# Editing a nanobody against a VbhA antitoxin domain

The target is an antitoxin VbhA domain-containing protein from Planctomycetia: MATATTASALNRMLDPPSRSLSVEAARVIVALEIDAALQDRIEELADRCNEGMLTPEERAEYDGYVEGAEILSLLKLKARRLLGGRDVA

The starting nanobody is: QVQLVESGGGLVQAGGSLRLSCAASGRTSSIRQVGWFRQAPGKEREIVGAIRWKSGSTYYADSVRGRVTISRDYAQNTVYLQMNSLKPEDTAVYYCAAGPIFIPPGRLTEDTFDYWGQGTQVTVSS

Computed backbone of the complex, before any changes:
Amino acid sequence: MATATTASALNRMLDPPSRSLSVEAARVIVALEIDAALQDRIEELADRCNEGMLTPEERAEYDGYVEGAEILSLLKLKARRLLGGRDVA
Amino acid sequence: QVQLVESGGGLVQAGGSLRLSCAASGRTSSIRQVGWFRQAPGKEREIVGAIRWKSGSTYYADSVRGRVTISRDYAQNTVYLQMNSLKPEDTAVYYCAAGPIFIPPGRLTEDTFDYWGQGTQVTVSS
């Protein structure tokens, strides 16, 4: 299915709970990083994807990682907005 | 914590060339990709292109494809945007942005980057 539909749905689902974050929790979220070894694996799979060389198992793995990266990016964005624009607990 | 400083902007005549630099400092080991964006007066910020930090793989927006090149000097933590055949329409503030999370090129937006420079002005005269 279209990835844009998945990202839109995640944005809608995450928006209400993200508005409830404390400042302390938002700071932690903004600073989150994906483990370096995992990022290396994701980029390796991205290269294999560009070359048309993903196995079905690798494609499923890669798709999962991409969805996870989008979720984390959205959470970090929403946490940044809370820290930059709001003074609520 | 990553700090980005753009440089190299200025006034250039149409048809000319300009190279912008984006110097990164701080926790640069966390950078996974760098993007170049631009914002023309009265318009929304748009992506120009991006580069993966380790592999050097590049992506370019259709509006600039064939006229720009993004490269990096991994040892100096610097990314470059070489712009050729400049047009008055290329007049904008140019920003570099960096992030610790890899996002496939078709999904890159300004919201996917954590760190931003303050921008450098490029003005292309007729």
């Amino acid at each position: 299915m279209a990835t844009a539909t998945t990202a839109s749905a995640l944005n809608r689902m995450l928006d209400p709970p993200s508005r409830s974050l404390s400042v302390e929790a938002a700071r932690v979220i903004v600073a989150l990083e994906i483990d370096a070894a995992l990022q290396d694996r994701i980029e390796e799979l991205a290269d294999r994807c560009n070359e048309g060389m993903l196995t079905p198992e690798e494609r499923a793995e890669y798709d999962g990682y991409v969805e996870g990266a989008e979720i984390l990016s959205l959470l970090k964005l929403k946490a940044r907005r809370l820290l930059g624009g709001r003074d609520v607990a | 914590q990553v700090q980005l400083v753009e440089s190299g902007g200025g006034l250039v005549q149409a048809g000319g060339s300009l190279r912008l630099s984006c110097a990164a400092s701080g926790r640069t080991s966390s950078i996974r990709q760098v993007g170049w964006f631009r914002q023309a007066p009265g318009k929304e910020r748009e992506i120009v292109g991006a580069i993966r930090w380790k592999s050097g793989s590049t992506y370019y927006a259709d509006s600039v494809r064939g006229r720009v090149t993004i490269s990096r000097d991994y040892a100096q933590n610097t990314v470059y945007l070489q712009m050729n055949s400049l047009k008055p329409e290329d007049t904008a503030v140019y920003y570099c942005a960096a992030g610790p999370i890899f996002i496939p090129p078709g999904r890159l937006t300004e919201d996917t980057f954590d760190y931003w420079g303050q921008g450098t002005q490029v003005t292309v005269s007729s």

The site is mostly helical. An acidic stretch of the target (Glu33, Asp40, Glu43, Asp47) meets the binder's Arg27 and Arg32 in CDR1 and Arg52 and Lys54 in CDR2. CDR3 residues 101 to 104 cover a nonpolar patch that includes target Ile34, Ile42, Val66, Ala69 and Leu72. Nearby, target Glu70, Lys76 and Arg80 pair with charges later in CDR3.

All structures and binding outcomes here are computer predictions, not measurements. Numbering runs sequentially along each chain and follows no antibody scheme. Each mutant is made from, and compared with, the parent: the best design so far. Edits are always in the binder.

## The nonpolar patch and its rim

What does S30H+I101N do, given that Ser30 grazes target Glu33 and Ile101 nestles among target Ile34, Ala69, Leu72 and Lys76?

Computed binding goes down. His30 hydrogen-bonds to target Glu33, and Asn101 to the backbone of target Ile34, but isoleucine's other partners are lost. The new polar bonds probably cannot repay that nonpolar contact.

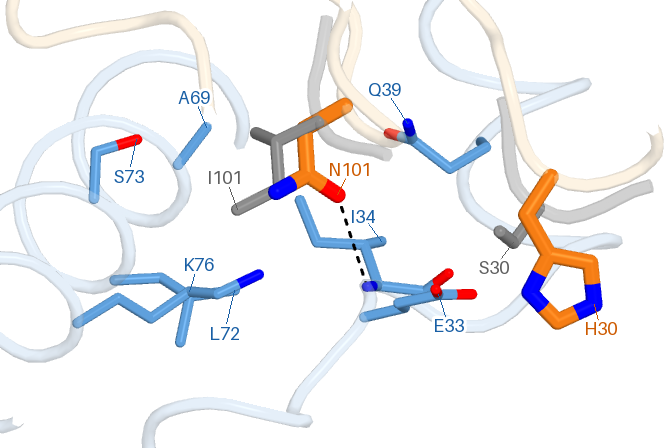
S30H+I101N is shown near target Glu33, Ile34 and Leu72, with old side chains gray, new ones orange and target residues blue. In every panel, a dashed line is a polar contact in that particular model; the text goes by what most predictions agree on, which may be fewer bonds.

What about I101V+R107Y, which shortens the same isoleucine and replaces an arginine that lies against target Val66 and forms a salt bridge with target Glu70?

Predicted binding is greatly reduced, and no reliable complex emerges. Valine may underfill the patch, and tyrosine lacks a charge to offer Glu70, but their shares cannot be separated.

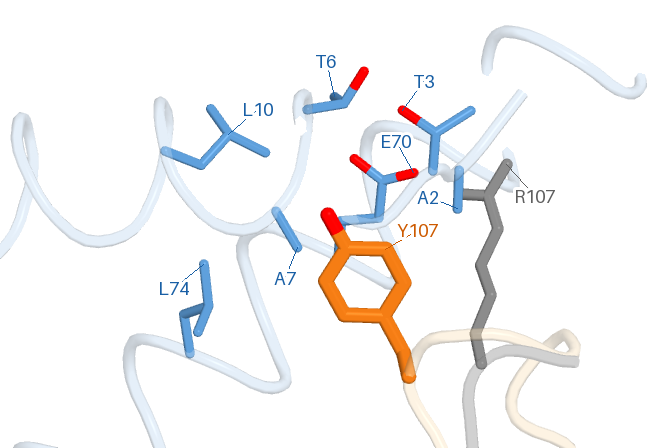
R107Y is shown with target Thr6, Glu70 and Leu74.

How do those two positions, on the patch and beside target Glu70, respond to I101F+R107F?

The predicted effect is strongly negative, leaving the binder's placement uncertain. A rigid ring may fit poorly at 101, and position 107 again loses its charge.

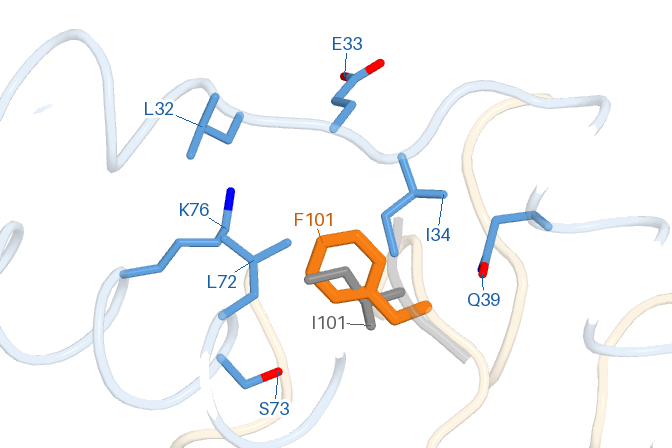
I101F appears among target Ile34, Leu72 and Lys76.

What follows from I103L+R107K, where Ile103 touches target Ala69 and Arg107 meets target Val66 and Glu70?

Computed binding goes up, and this mutant becomes the parent. Leu103 reaches target Glu70 as well as Ala69, while Lys107 keeps arginine's contacts, including the salt bridge. Leucine branches farther from the backbone and may fit this surface better, though either edit could supply the gain.

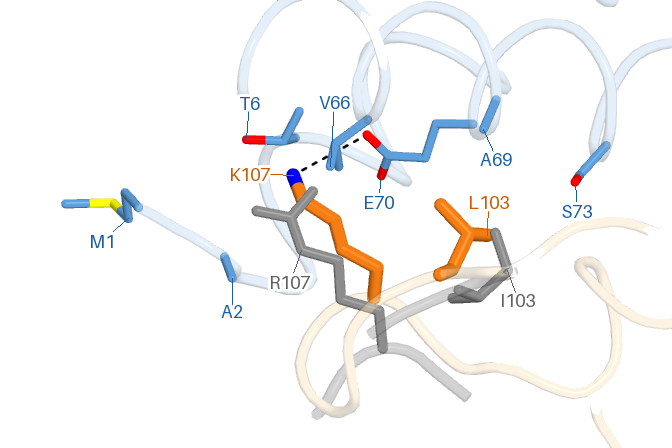
I103L+R107K is shown beside target Val66, Ala69 and Glu70.

What happens with L103N+F113Y, when Leu103 rests on target Ala69 and Glu70 and the Phe113 backbone hydrogen-bonds to target Arg80?

Computed binding goes down sharply, with no trustworthy arrangement to inspect. Tyrosine could in principle keep a backbone bond, so polar asparagine on the nonpolar patch is the likelier cause.

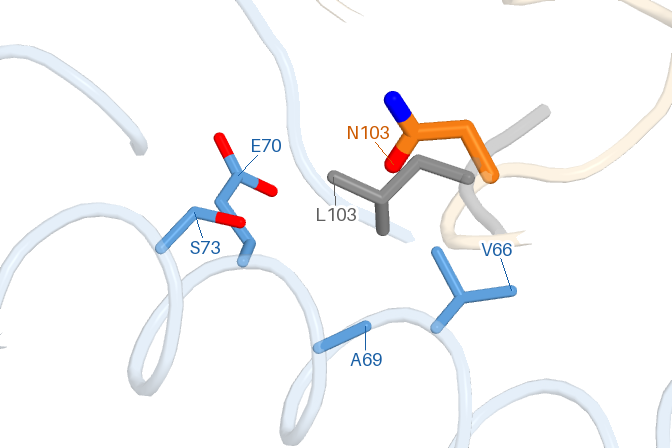
L103N is drawn with target Val66, Ala69, Glu70 and Ser73.

And L103S+K107R, which changes both binder residues touching target Glu70?

Predicted binding is much reduced, and the model cannot place the binder with confidence. Since the starting interface accommodates arginine at 107, suspicion falls on serine, which may be too small and polar to cover target Ala69.

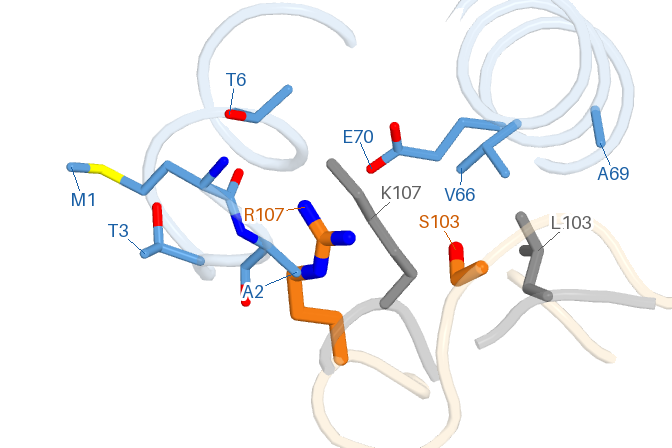
L103S+K107R is overlaid on the parent's pose near target Val66, Ala69 and Glu70.

## The acidic stretch and the length of CDR3

What comes of R27N+R32Y? Arg27 pairs with target Glu33, while Arg32 bridges target Asp40 and Glu43, leans on Gln39 and bonds to the Ala36 backbone.

The predicted effect is large and negative, and no dependable structure results. Removing two positive charges opposite an acidic surface is the probable reason.

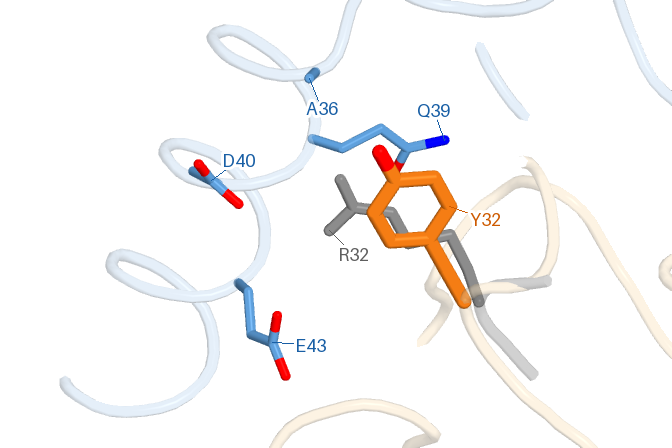
R32Y is shown against target Ala36, Gln39, Asp40 and Glu43.

How does R52H+L103W fare, replacing the arginine paired with target Glu43 and Asp47 and the leucine over target Ala69 and Glu70?

Computed binding goes down steeply, and the contacts are too uncertain to read. Histidine is shorter than arginine and mostly neutral, so it probably forfeits the salt bridges. Tryptophan may also be too bulky.

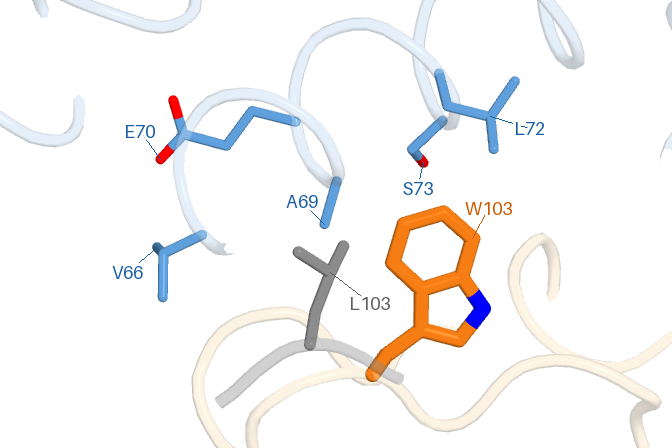
L103W appears beside target Ala69, Glu70, Leu72 and Ser73.

What is the effect of I101T+T112Q, with Ile101 seated in the patch and Thr112 just brushing target Ser73?

Predicted binding is severely reduced, without a convincing docked arrangement. Threonine branches like isoleucine but is smaller and polar, which plausibly suits the patch poorly. Gln112 may contribute too.

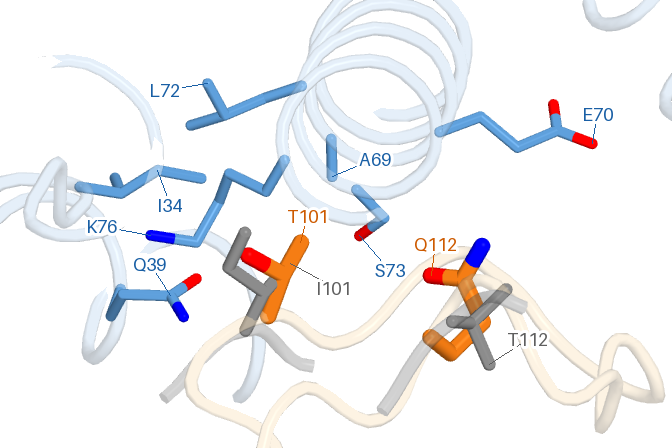
I101T+T112Q is superimposed on the parent's pose with target Ile34, Leu72 and Ser73.

What does S29D+D114E bring, when Ser29 has no lasting target contact and Asp114 forms salt bridges with target Lys76 and Arg80?

Predicted binding is improved, and both edits pass into the parent. Glu114 keeps both bridges and lies along target Arg80, while the binder's Phe102 gains a backbone hydrogen bond to target Gln39. Glutamate's extra reach is a plausible explanation, although Asp29, also without a stable contact, could act indirectly.

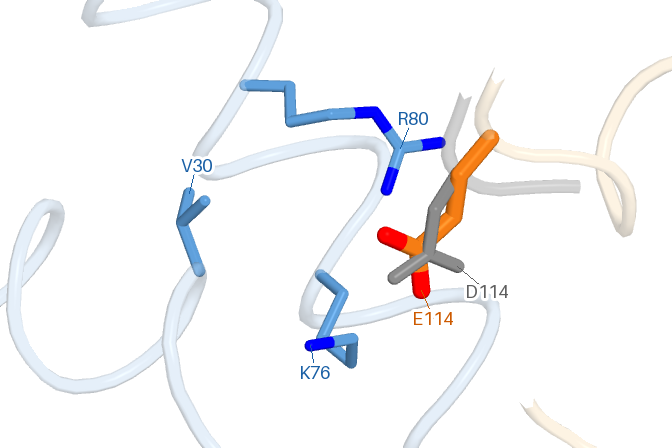
D114E is drawn with target Val30, Lys76 and Arg80.

What about R32T+E114D, which exchanges the arginine spanning target Asp40 and Glu43 and shortens the glutamate beside target Lys76 and Arg80?

Computed binding goes down a long way. Thr32 retains only a contact with target Gln39, and the binder's Pro100 and Phe102 lose their backbone bonds to that residue. Asp114 keeps its salt bridges, so losing Arg32 probably matters more.

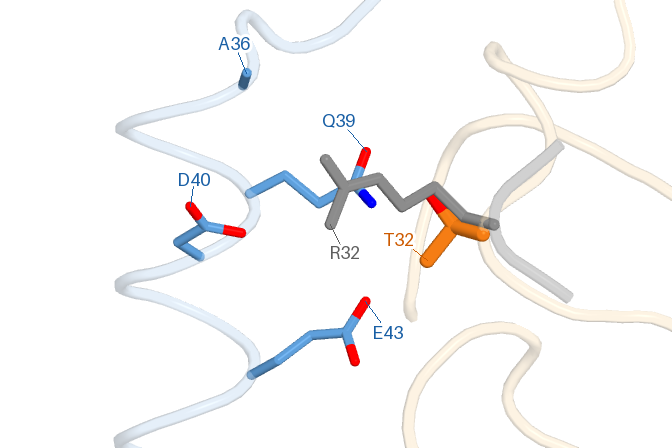
R32T is shown facing target Ala36, Gln39, Asp40 and Glu43.

## The center of CDR3 and its flanks

How does I101L+L103F compare, given that Ile101 now touches target Ile34, Ala69, Leu72, Ser73 and Lys76, and Leu103 covers target Ala69 and Glu70?

The predicted effect is negative. Phe103 adds target Ser73, but Leu101 keeps only Ile34 and Ala69, and the binder's Phe102 loses its bond to target Gln39. Leucine and isoleucine are the same size, which suggests that shape matters at 101.

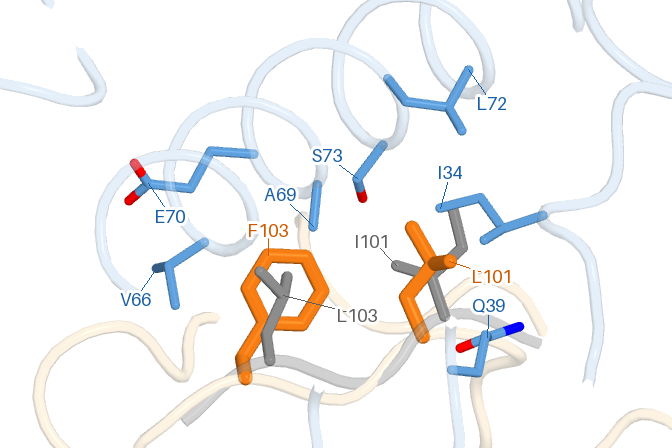
I101L+L103F appears with target Ile34, Ala69, Glu70 and Ser73.

What happens in F102S+D111T? Phe102 sits against target Ile42, Glu43 and Ala46, while Asp111 touches target Leu77 and pairs with target Arg81.

Predicted binding is essentially unchanged, and the parent stays. The binder shifts: Ser102 hydrogen-bonds to target Glu43 and Tyr62, and Thr111 bonds to target Glu70 and Ser73 while touching Ala7 and Leu74. These contacts may offset the loss of the ring and of the bridge from binder Arg32 to target Glu43.

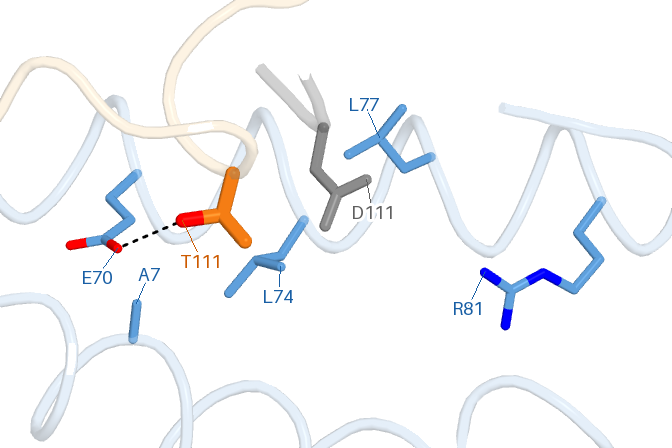
D111T is shown among target Ala7, Glu70, Leu74, Leu77 and Arg81.

And G99T+P100E, where Gly99 makes no consistent target contact and the Pro100 backbone bonds to target Gln39?

The predicted effect is positive, making this mutant the parent. Glu100 keeps the backbone bond, though it sits near the like charge of target Glu33, and Thr99 finds no steady partner. Elsewhere, Asp111 gains a hydrogen bond to target Asn11, and Thr112 settles against target Ser73. The local contacts do not explain the gain; a change in loop shape might.

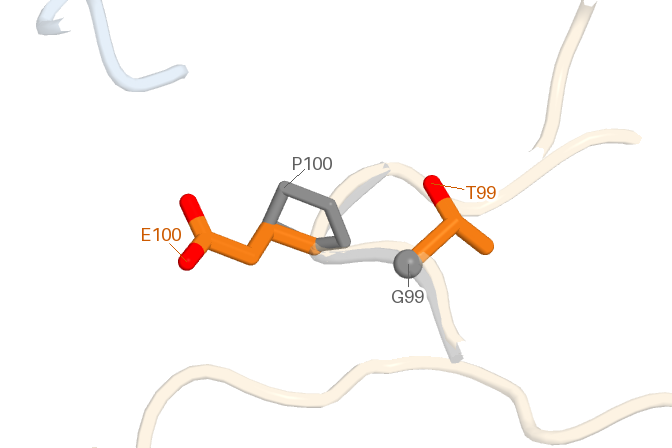
G99T+P100E is shown with no target residue near enough to draw.

## The charged edges

What does R27E+P104M do, reversing the charge paired with target Glu33 and replacing the proline on target Val66?

Computed binding goes down markedly. Glu27 has no stable contact, and although Met104 still meets Val66, the binder's Leu103 loses target Glu70. Repulsion at 27 is a likely cause, and removing proline may also loosen the loop.

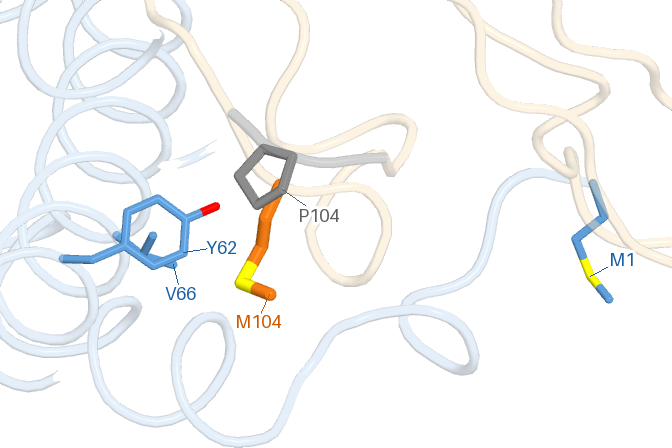
P104M is drawn beside target Met1, Tyr62 and Val66.

How does R52I+K107R turn out, when Arg52 bridges target Glu43 and Asp47 and Lys107 pairs with target Glu70?

Predicted binding is reduced. Ile52 hardly reaches Glu43, whereas Arg107 preserves the bridge to Glu70. The missing charge pairs at 52 probably account for the decline.

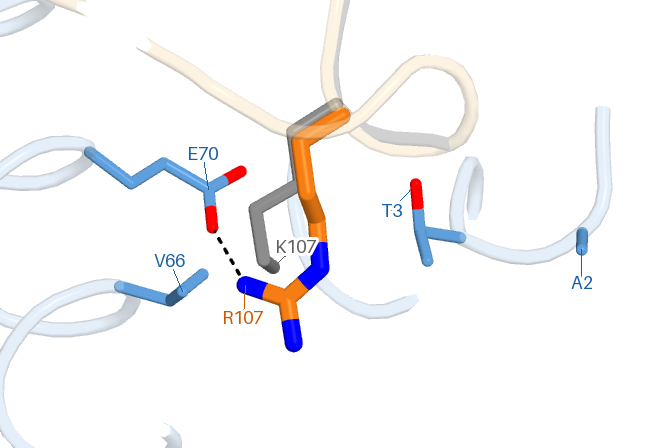
K107R appears with target Ala2, Thr3, Val66 and Glu70.

What if R52V+T112R removes that same arginine from target Glu43 and Asp47 and introduces another where Thr112 touches target Ser73?

The predicted effect is strongly negative. Val52 only skims Glu43. Arg112 pairs with target Glu70 and contacts Leu74, but the binder's Asp111 loses its bond to target Asn11. The new salt bridge apparently cannot replace those at 52, and it may disturb CDR3.

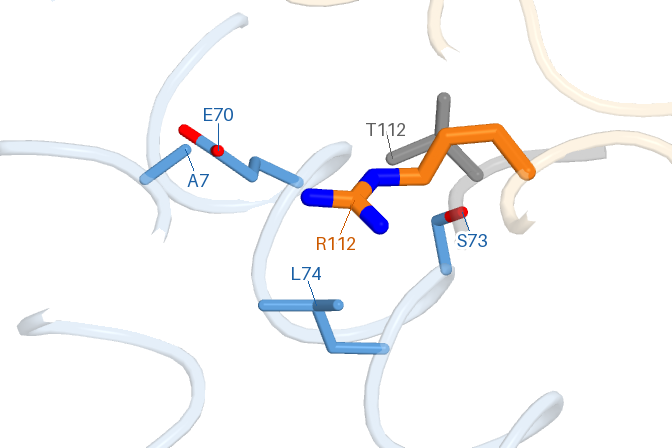
T112R is shown near target Ala7, Glu70, Ser73 and Leu74.

What results from L103Y+E114D, with Leu103 on target Ala69 and Glu70, and Glu114 lying along target Arg80?

Predicted binding is greatly reduced. Tyr103 trades Glu70 for target Ser73, which the binder's Ile101 and Thr112 both cease to touch. Asp114 forms a salt bridge with Arg80 but does not lie along it. The larger ring may displace its neighbors, though the shorter acid could share the blame.

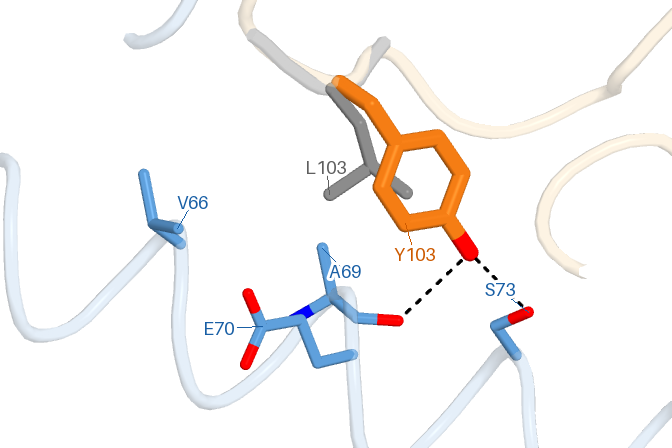
L103Y is drawn with target Val66, Ala69, Glu70 and Ser73.

## The whole interface

The best design carries S29D+G99T+P100E+I103L+R107K+D114E, and its predicted binding is greatly improved over the start: QVQLVESGGGLVQAGGSLRLSCAASGRTDSIRQVGWFRQAPGKEREIVGAIRWKSGSTYYADSVRGRVTISRDYAQNTVYLQMNSLKPEDTAVYYCAATEIFLPPGKLTEDTFEYWGQGTQVTVSS

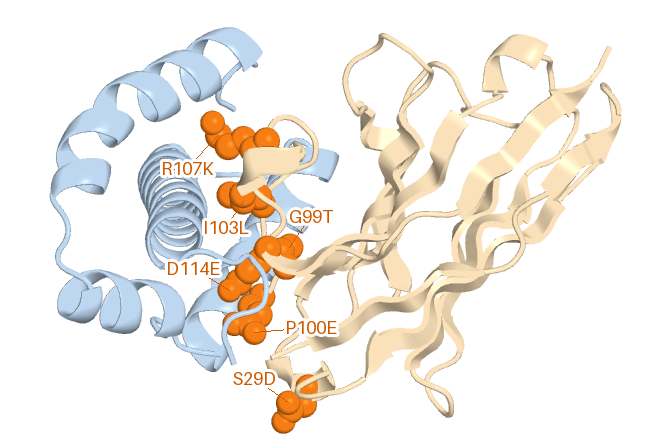
The final complex shows the target in pale blue and the binder in pale orange, with side chains that differ from the start as orange spheres.

What does this target want from a binder? Every mutant carries two edits, so preferences at single positions remain inferences.

Opposite the acidic stretch, the predictions favor long, positive side chains: the binder's Arg27, Arg32 and Arg52, alongside the untested Lys54. Every mutant that removes one of these arginines has lower computed binding.

On the nonpolar patch, they favor medium-sized aliphatic residues, with isoleucine at binder position 101 and leucine at 103. Smaller, polar or aromatic replacements are best avoided at both, and even leucine appears to fit less well at 101. Phe102 covers its own part of the patch, but can give way to serine when D111T accompanies it and the binder shifts.

Around the rim, the predictions favor a positive residue at binder position 107 for target Glu70, and glutamate at 114 to reach along target Arg80. They also favor the binder's Thr99 and Glu100 together, perhaps for the way they position the rest of CDR3.